# Reading an antibody interface with trigger factor

The target is the FKBP-type PPIase domain of *Thermodesulfovibrio yellowstonii* trigger factor: EDLVVIDYTTDIGKEAKDYIYKLGAGPFPEDFSKAIEGKKKDETFSVTIDFPEDSIADFAGKKVNFEITIKEVKRRQNI

The starting binder is an antibody Fv: VH: QVQLQQSGAELMKPGASVKISCKATGYTFTRYLIAWVKQRPGHGLEWIGEITPKNGETNYNEKFKGKATFTADTSSNTAYMQLSSLTSEDSAVYYCARIDFPFPLMGYWGQGTTLTVSS VL: DIQMTQTTSSLSASLGDRVTISCRASQDISNALNWYQQKPDGTVKLLIYYAKNVLSGVPSRFSGSGSGTDYSLTISNLEQEDIATYFCQQNRLEPPTFGGGTKLEIK

In silico complex, binder last:
């Protein structure tokens, strides 16, 4: 599984810089992984994610628009 | 109303094994991972590892390989941690926690289970 | 492993005070830092994720700051219910690791 380093901002005021995301691992959120698959370094794009009601309070039940910038794409190594 | 309800306190003898449960309610159990955390007085908090209930995959902190074994039962929405070959070093409060996006984040914690290992 | 250090293990303050709890990582963790509150009864709650994102429902008197290796949790206008131990935790590298905790007491 590949690792992707991203910056993201959202329309609800939550953000992260240099966030490390594992593509294809873990059960949630699949739409987030799908939006990132195939993207290249320095690419900026938007995706809207429908979070289920059982999410943490910041995201629960919301359609959240993410603006994502790909900072780095790494092939996962055993560590 | 996400809730993780852990099994009650345990008093065990050295050399025994114990199984701690973590029952999930208020959310779709297979959508999230469950982490386990150890807290000893004076030693703070230690991540033991995590399980993916959907497929049973586990990821253990190297320090706890051979000590801890995780399982999950999706029919009862319950995660389990078994600790084997107990010693006094295993005396601690143990927590389960749900891992949330932004992954990995321990968004909801169980109430803790106190384990005392004494002769 | 990344070592997380909270050099202040215990802190006393008065109601209404502004309190800052510090957390230092042994290497750059790029804001991959969470703050947790553990009440005296053992209940643990998430307060802040990714250094500065305050979880909805957490009182607005809580805030997070920092970057690189140095991070802080600030509680403005301290209230009785804030008696707790506060832990930082890095999620940059496995295994995630915790600071030793800062116990906050009200004078």
């Amino acid at each position: 599984e590949d690792l992707v380093v991203i910056d993201y901002t959202t329309d609800i005021g939550k953000e992260a810089k240099d966030y490390i995301y594992k593509l294809g691992a873990g059960p949630f959120p699949e739409d987030f992984s799908k939006a990132i698959e195939g993207k290249k370094k320095d690419e900026t794009f938007s995706v809207t994610i429908d979070f289920p009601e059982d999410s943490i309070a910041d995201f629960a039940g919301k359609k959240v628009n993410f603006e994502i910038t790909i900072k780095e794409v790494k092939r996962r190594q055993n560590i | 109303q996400v809730q993780l309800q852990q099994s009650g306190a345990e008093l065990m003898k050295p050399g025994a094994s114990v199984k701690i449960s973590c029952k999930a309610t208020g959310y779709t159990f297979t959508r999230y991972l469950i982490a386990w955390v150890k807290q000893r007085p004076g030693h703070g908090l230690e991540w033991i590892g995590e399980i993916t209930p959907k497929n049973g995959e586990t990821n253990y902190n190297e320090k706890f390989k051979g000590k801890a074994t995780f399982t999950a039962d999706t029919s009862s929405n319950t995660a389990y941690m078994q600790l084997s070959s107990l010693t006094s070093e295993d005396s601690a409060v143990y927590y389960c926690a749900r891992i949330d996006f932004p992954f990995p984040l321990m968004g909801y914690w169980g109430q803790g289970t106190t384990l005392t290992v004494s002769s | 492993d990344i070592q997380m250090t909270q050099t202040t293990s215990s802190l006393s303050a008065s109601l209404g005070d502004r309190v800052t709890i510090s957390c230092r990582a042994s290497q750059d963790i790029s804001n991959a830092l969470n703050w947790y509150q553990q009440k005296p009864d053992g209940t643990v709650k998430l307060l802040i994720y990714y250094a500065k994102n305050v979880l909805s429902g957490v009182p607005s008197r809580f805030s997070g700051s920092g970057s690189g290796t140095d991070y802080s949790l600030t509680i403005s206008n301290l209230e009785q219910e804030d008696i707790a131990t506060y832990f930082c935790q890095q999620n940059r590298l496995e295994p995630p690791t915790f600071g030793g905790g800062t116990k906050l007491e009200i004078k």

The site includes an aromatic patch (Y8, Y19, F32, F51, F59, F66), a loop from A25 to P29, an acidic loop from D54 to D58, and a stretch of mixed charge from K14 to K22. Binder residues carry H: for the heavy chain or L: for the light chain, and target residues have no prefix. Numbering is sequential along each chain.

Every structure and binding effect here is computed, not measured. Each round is compared with the baseline, the best design so far.

## Heavy CDR3 and the neighboring light loops

Q: Round 1 makes H:L105V in CDR-H3, where leucine only grazes I56. What is the predicted effect on binding?

A: Neutral. Valine has no steady target contact, and nearby loop contacts shuffle. The leucine probably contributes too little for shortening it to matter. The starting design remains the baseline.

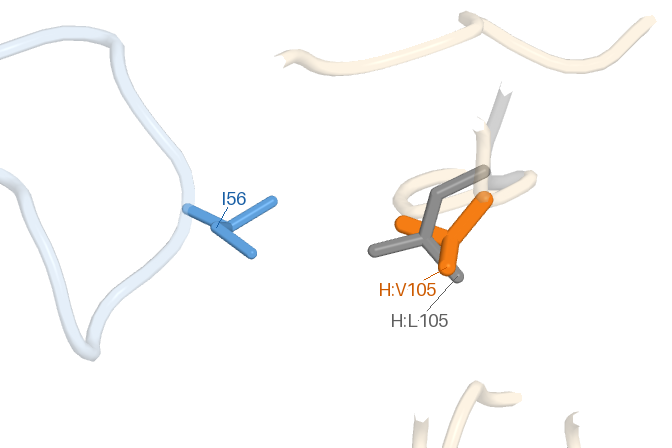
H:L105V beside I56, with the old side chain gray, the new one orange and the target blue. Each close-up shows one of several predicted models, with close polar atoms joined by dashes; the discussion ignores those that don't recur across predictions.

Q: Round 2 makes H:P102D in CDR-H3, where proline rests against Y19. Is predicted binding better, or not?

A: Not better; it is predicted to be worse. Aspartate meets P29 and hydrogen-bonds to Y19 through its backbone. H:F103 gains aromatic contacts while H:F101 loses F32, F51 and F59. Placing a charge beside this greasy patch probably costs energy, as may losing proline's rigidity.

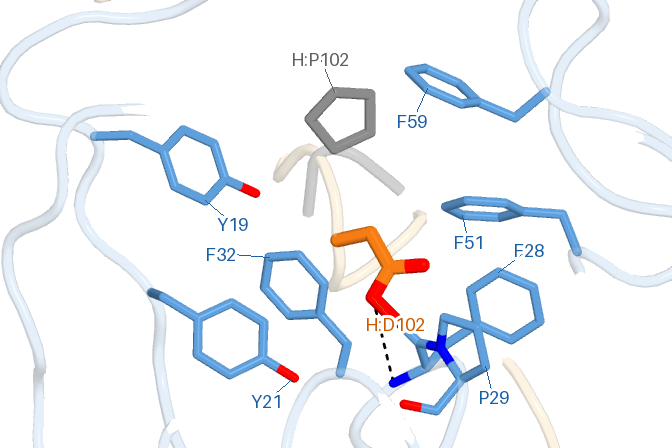
H:P102D with target residues including Y19, P29, F32 and F51.

Q: Round 3 makes L:S30Y in CDR-L1, where serine brushes K17 and D18. Where does the variant stand against the baseline?

A: Level with it in predicted binding. Tyrosine lies against D18, but a ring probably gains little from a charged neighbor. The change is not kept.

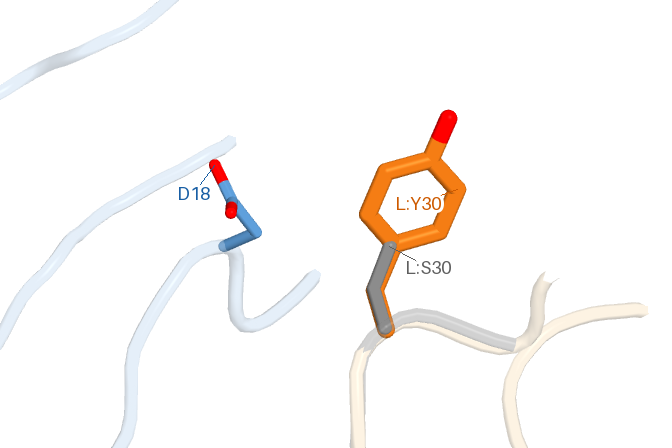
L:S30Y beside D18.

Q: Round 4 makes H:F101P in CDR-H3, where phenylalanine nestles among P29, F32, F51, F59 and F66. True or false: this would favor binding.

A: False; it is predicted to disfavor binding. Proline touches P27, F28 and P29 instead, and H:F103 loses its backbone hydrogen bond to Y19. A second proline next to H:P102 may constrain the loop awkwardly.

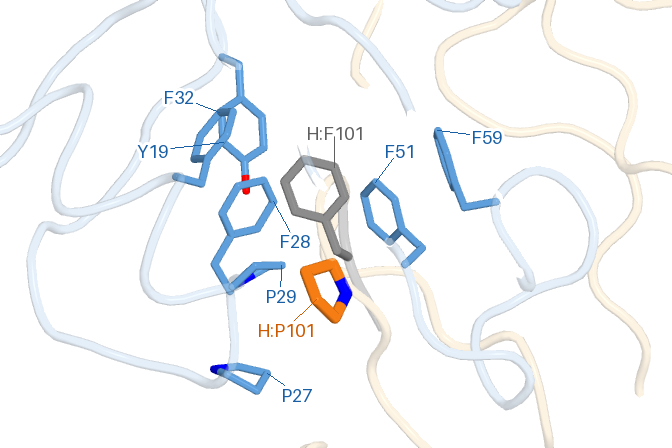
H:F101P with P27, F28, P29 and nearby aromatic residues.

Q: Round 5 combines H:R98Y in CDR-H3 with L:S56P in CDR-L2. The arginine hydrogen-bonds to the D54 backbone. The serine touches A57 and D58, bonding to D58 through both backbone and side chain. Can I order this pair without worrying about losing binding?

A: No, predicted binding drops sharply. Tyrosine keeps the D54 bond and reaches I56, but proline only skims I56 and D58. Proline has neither a hydroxyl nor a backbone NH, so the lost D58 bonds are a plausible cause, though neither change is tested alone.

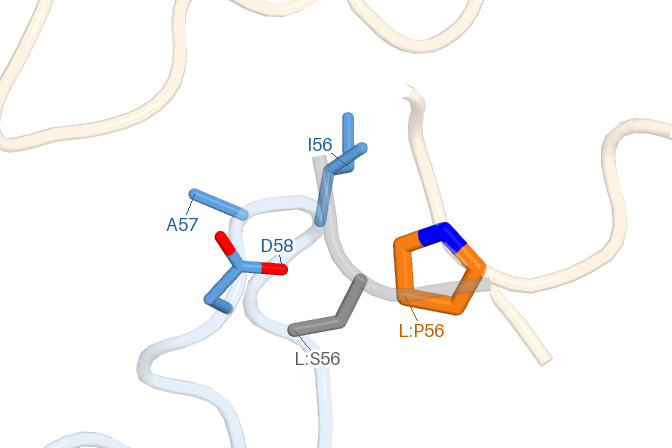
L:S56P beside I56, A57 and D58.

## The light-chain face

Q: Round 6 makes L:A32Q in CDR-L1, where alanine has no lasting target contact. What is the predicted effect on binding?

A: Positive. Glutamine reaches Y19, while the backbone hydrogen bond to Y19 passes from H:F103 to H:P102. The longer side chain probably fills space that alanine leaves empty. L:A32Q joins the baseline.

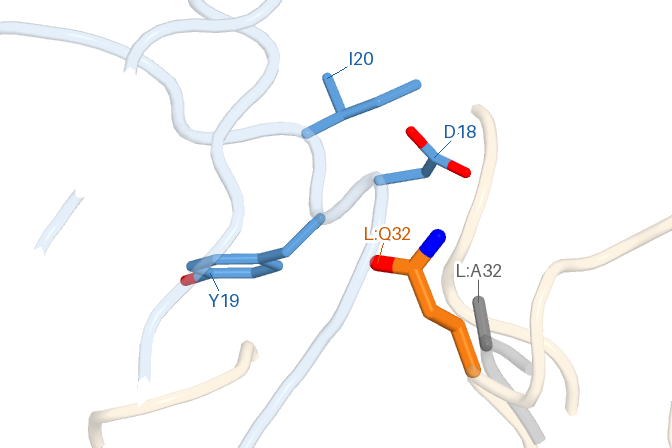
L:A32Q beside D18, Y19 and I20.

Q: Round 7 makes L:E94R in CDR-L3, where glutamate forms salt bridges with K22 and R76. Is binding better afterward, or not?

A: No, it is computed to be worse. Arginine finds no stable partner. The likely cost is trading attraction to these positive residues for a like charge, so glutamate stays.

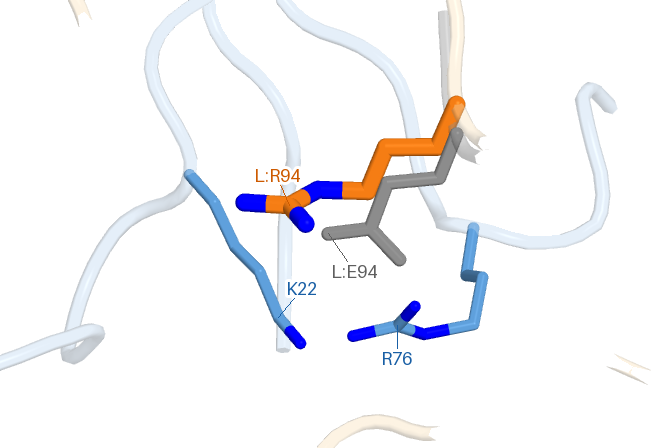
L:E94R with K22 and R76.

Q: Round 8 makes L:Y49L in the framework, where tyrosine leans on D58 and hydrogen-bonds to it. How does this variant compare with the baseline?

A: The two are level in modelled binding. Leucine loses touch with the target, while H:P102 and H:F103 regain contacts with Y19. Either the tyrosine's bond is dispensable or those shifts compensate. The baseline is unchanged.

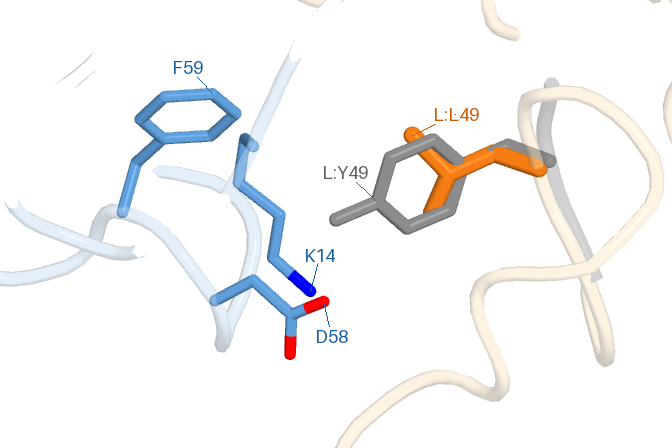
L:Y49L with K14, D58 and F59.

Q: Round 9 makes L:R92F in CDR-L3, where arginine lies against D18 and I20 and hydrogen-bonds to the D18 backbone. True or false: this would favor binding.

A: False; predicted binding weakens. Phenylalanine retains only I20, and across the interface H:F101 loses P29, F32 and F51. The bulky ring may shift how the binder sits, which could matter more than the missing hydrogen bond.

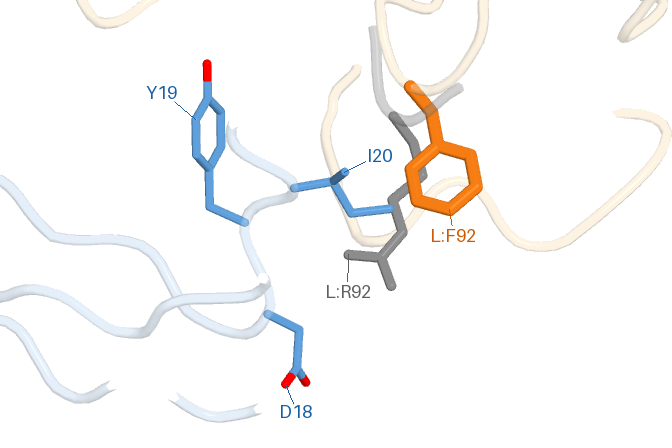
L:R92F beside D18, Y19 and I20.

Q: Round 10 makes L:L55E in CDR-L2, where leucine touches I56. Can I order it without fear of losing binding?

A: Yes, binding is expected to hold steady. Glutamate contacts I56 and A57 and hydrogen-bonds to the backbones of A57 and D58. It also sits near the negative charge of D58, which may cancel those gains. The baseline keeps leucine.

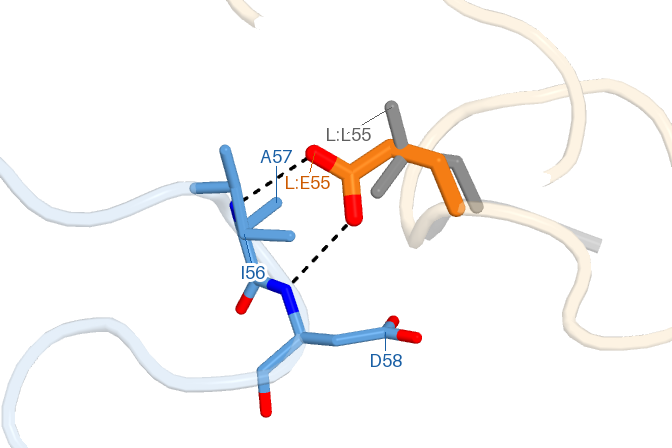
L:L55E beside I56, A57 and D58.

## Around the target's P27 loop and light CDR3

Q: Round 11 makes H:F101H, where phenylalanine now contacts P29, F32, F51 and F66. What is the computed effect on binding?

A: Positive. Histidine lies against A25 and G26, H:P102 takes up P29, and new hydrogen bonds link H:D100 to the I56 backbone and H:Y32 to S55. The smaller, more polar ring may suit the edge of the patch and let the loop settle better. H:F101H joins L:A32Q in the baseline.

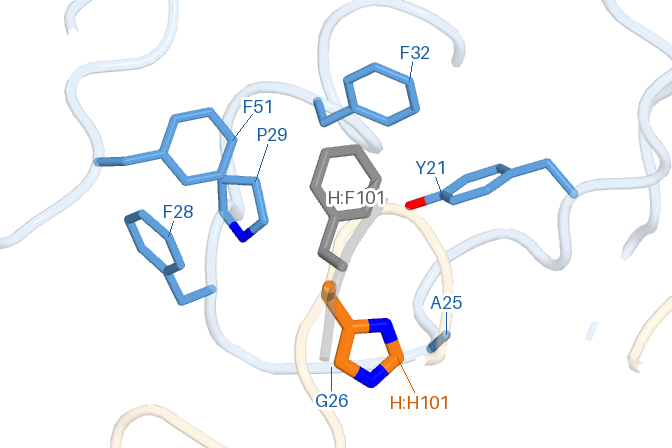
H:F101H with target residues including A25, G26, P29 and F32.

Q: Round 12 makes L:E94R on this baseline, where glutamate pairs with K22 alone. Is binding better, or not?

A: Not better; it is predicted to be unchanged. Arginine rests against K22 without a salt bridge. Unlike in round 7, there is no R76 bridge to lose, which may explain the milder result. The change is not adopted.

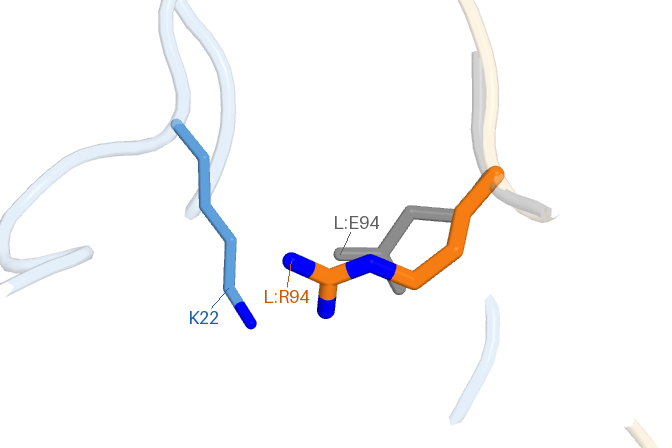
L:E94R beside K22.

Q: Round 13 makes H:L33Q in CDR-H1, where leucine covers G26 and P27. Where does the variant stand relative to the baseline?

A: Far behind it in predicted binding. Glutamine keeps P27 but not G26, while H:T52 loses P27 and H:H101 loses A25. The hold on this target loop seems to loosen, though the contacts do not explain so large a drop.

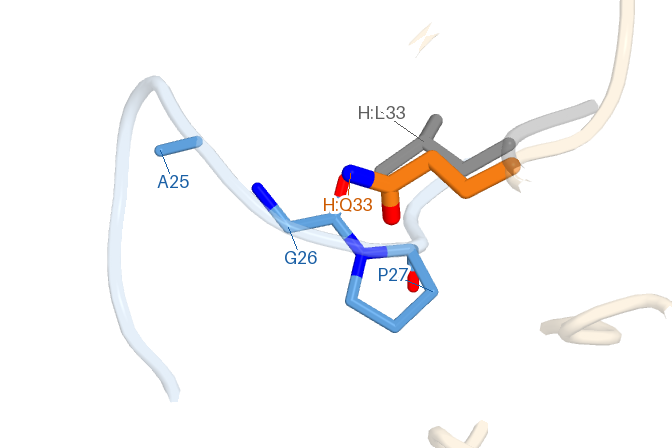
H:L33Q beside A25, G26 and P27.

Q: Round 14 combines H:H101G with L:R92A. The histidine touches A25 and G26, while the arginine touches I20 and bonds to the D18 backbone. True or false: the pair would favor binding.

A: False; predicted binding is unaffected. Both small residues make only glancing contact, and L:S30 picks up a hydrogen bond to the D18 backbone. Neither old side chain appears essential, although the changes could offset each other. Neither is kept.

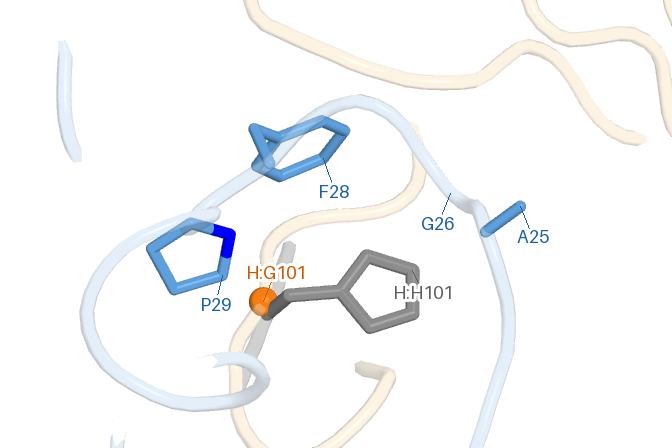
H:H101G with A25, G26, F28 and P29.

Q: Round 15 makes H:T52D in CDR-H2, where threonine sits against P27. Can I order this one without risking binding?

A: No, binding is predicted to drop. Aspartate scarcely reaches G26 and P27, and H:F103 trades F32 for F59. Threonine's methyl group probably suits the proline ring better than a carboxylate does.

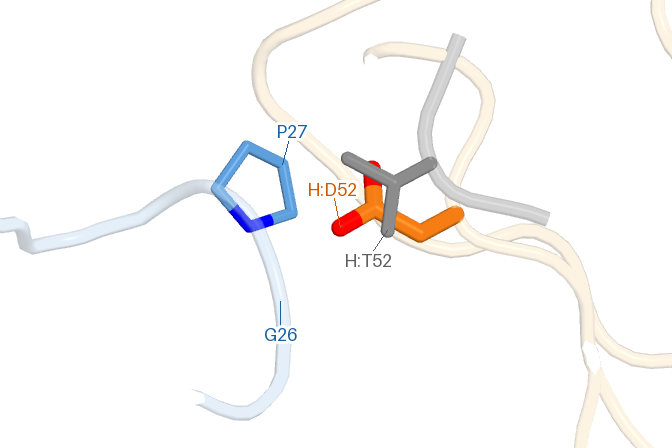
H:T52D beside G26 and P27.

Q: Round 16 combines H:L33D with L:R92P. The leucine contacts G26 and P27, and the arginine contacts I20 and bonds to the D18 backbone. What is the predicted effect on binding?

A: Positive. Aspartate only grazes G26 and P27, but H:K54 now meets P27. Proline keeps I20, and L:S30 bonds to the D18 backbone. Proline may steady CDR-L3 while neighbors replace the lost contacts, but neither change can be credited alone. Both are kept.

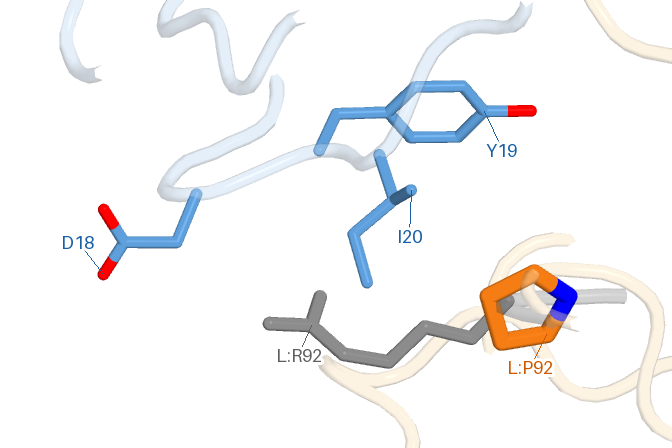
L:R92P beside D18, Y19 and I20.

## The whole interface

The best design carries H:L33D, H:F101H, L:A32Q and L:R92P. It is predicted to bind far better than the start, and its interface is modelled with confidence.

Its sequence is: VH: QVQLQQSGAELMKPGASVKISCKATGYTFTRYDIAWVKQRPGHGLEWIGEITPKNGETNYNEKFKGKATFTADTSSNTAYMQLSSLTSEDSAVYYCARIDHPFPLMGYWGQGTTLTVSS VL: DIQMTQTTSSLSASLGDRVTISCRASQDISNQLNWYQQKPDGTVKLLIYYAKNVLSGVPSRFSGSGSGTDYSLTISNLEQEDIATYFCQQNPLEPPTFGGGTKLEIK

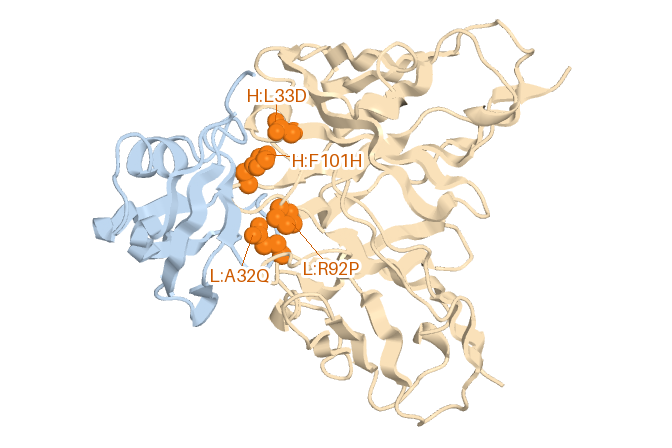
The final complex, with the target pale blue, the binder pale orange and side chains that differ from the start as orange spheres.

At the center, the predictions favor nonpolar residues against the aromatic patch. H:P102 covers P29, F32 and F51, while H:F103, never itself varied, meets Y8, Y19, F32, F59 and F66. Beside them, histidine is preferred to phenylalanine at H:101, glutamine at L:32 reaches Y19 and I20, and threonine at H:52 suits P27.

Around the edge, they favor polar partners. H:T28, H:R31, H:Y32 and H:R98 hold D54, and L:S56 hydrogen-bonds to D58. Salt bridges join H:K54 to E30 and L:E94 to K22, though the value of that glutamate depends on the baseline. Aspartate at H:33 and proline at L:92 are supported only as a pair.

The predictions argue against aspartate at H:52 or H:102, proline at H:101, phenylalanine at L:92, and especially glutamine at H:33 or H:R98Y combined with L:S56P. The changes tried at H:105, L:30, L:49 and L:55 make little difference, so an added contact alone is no promise of better predicted binding.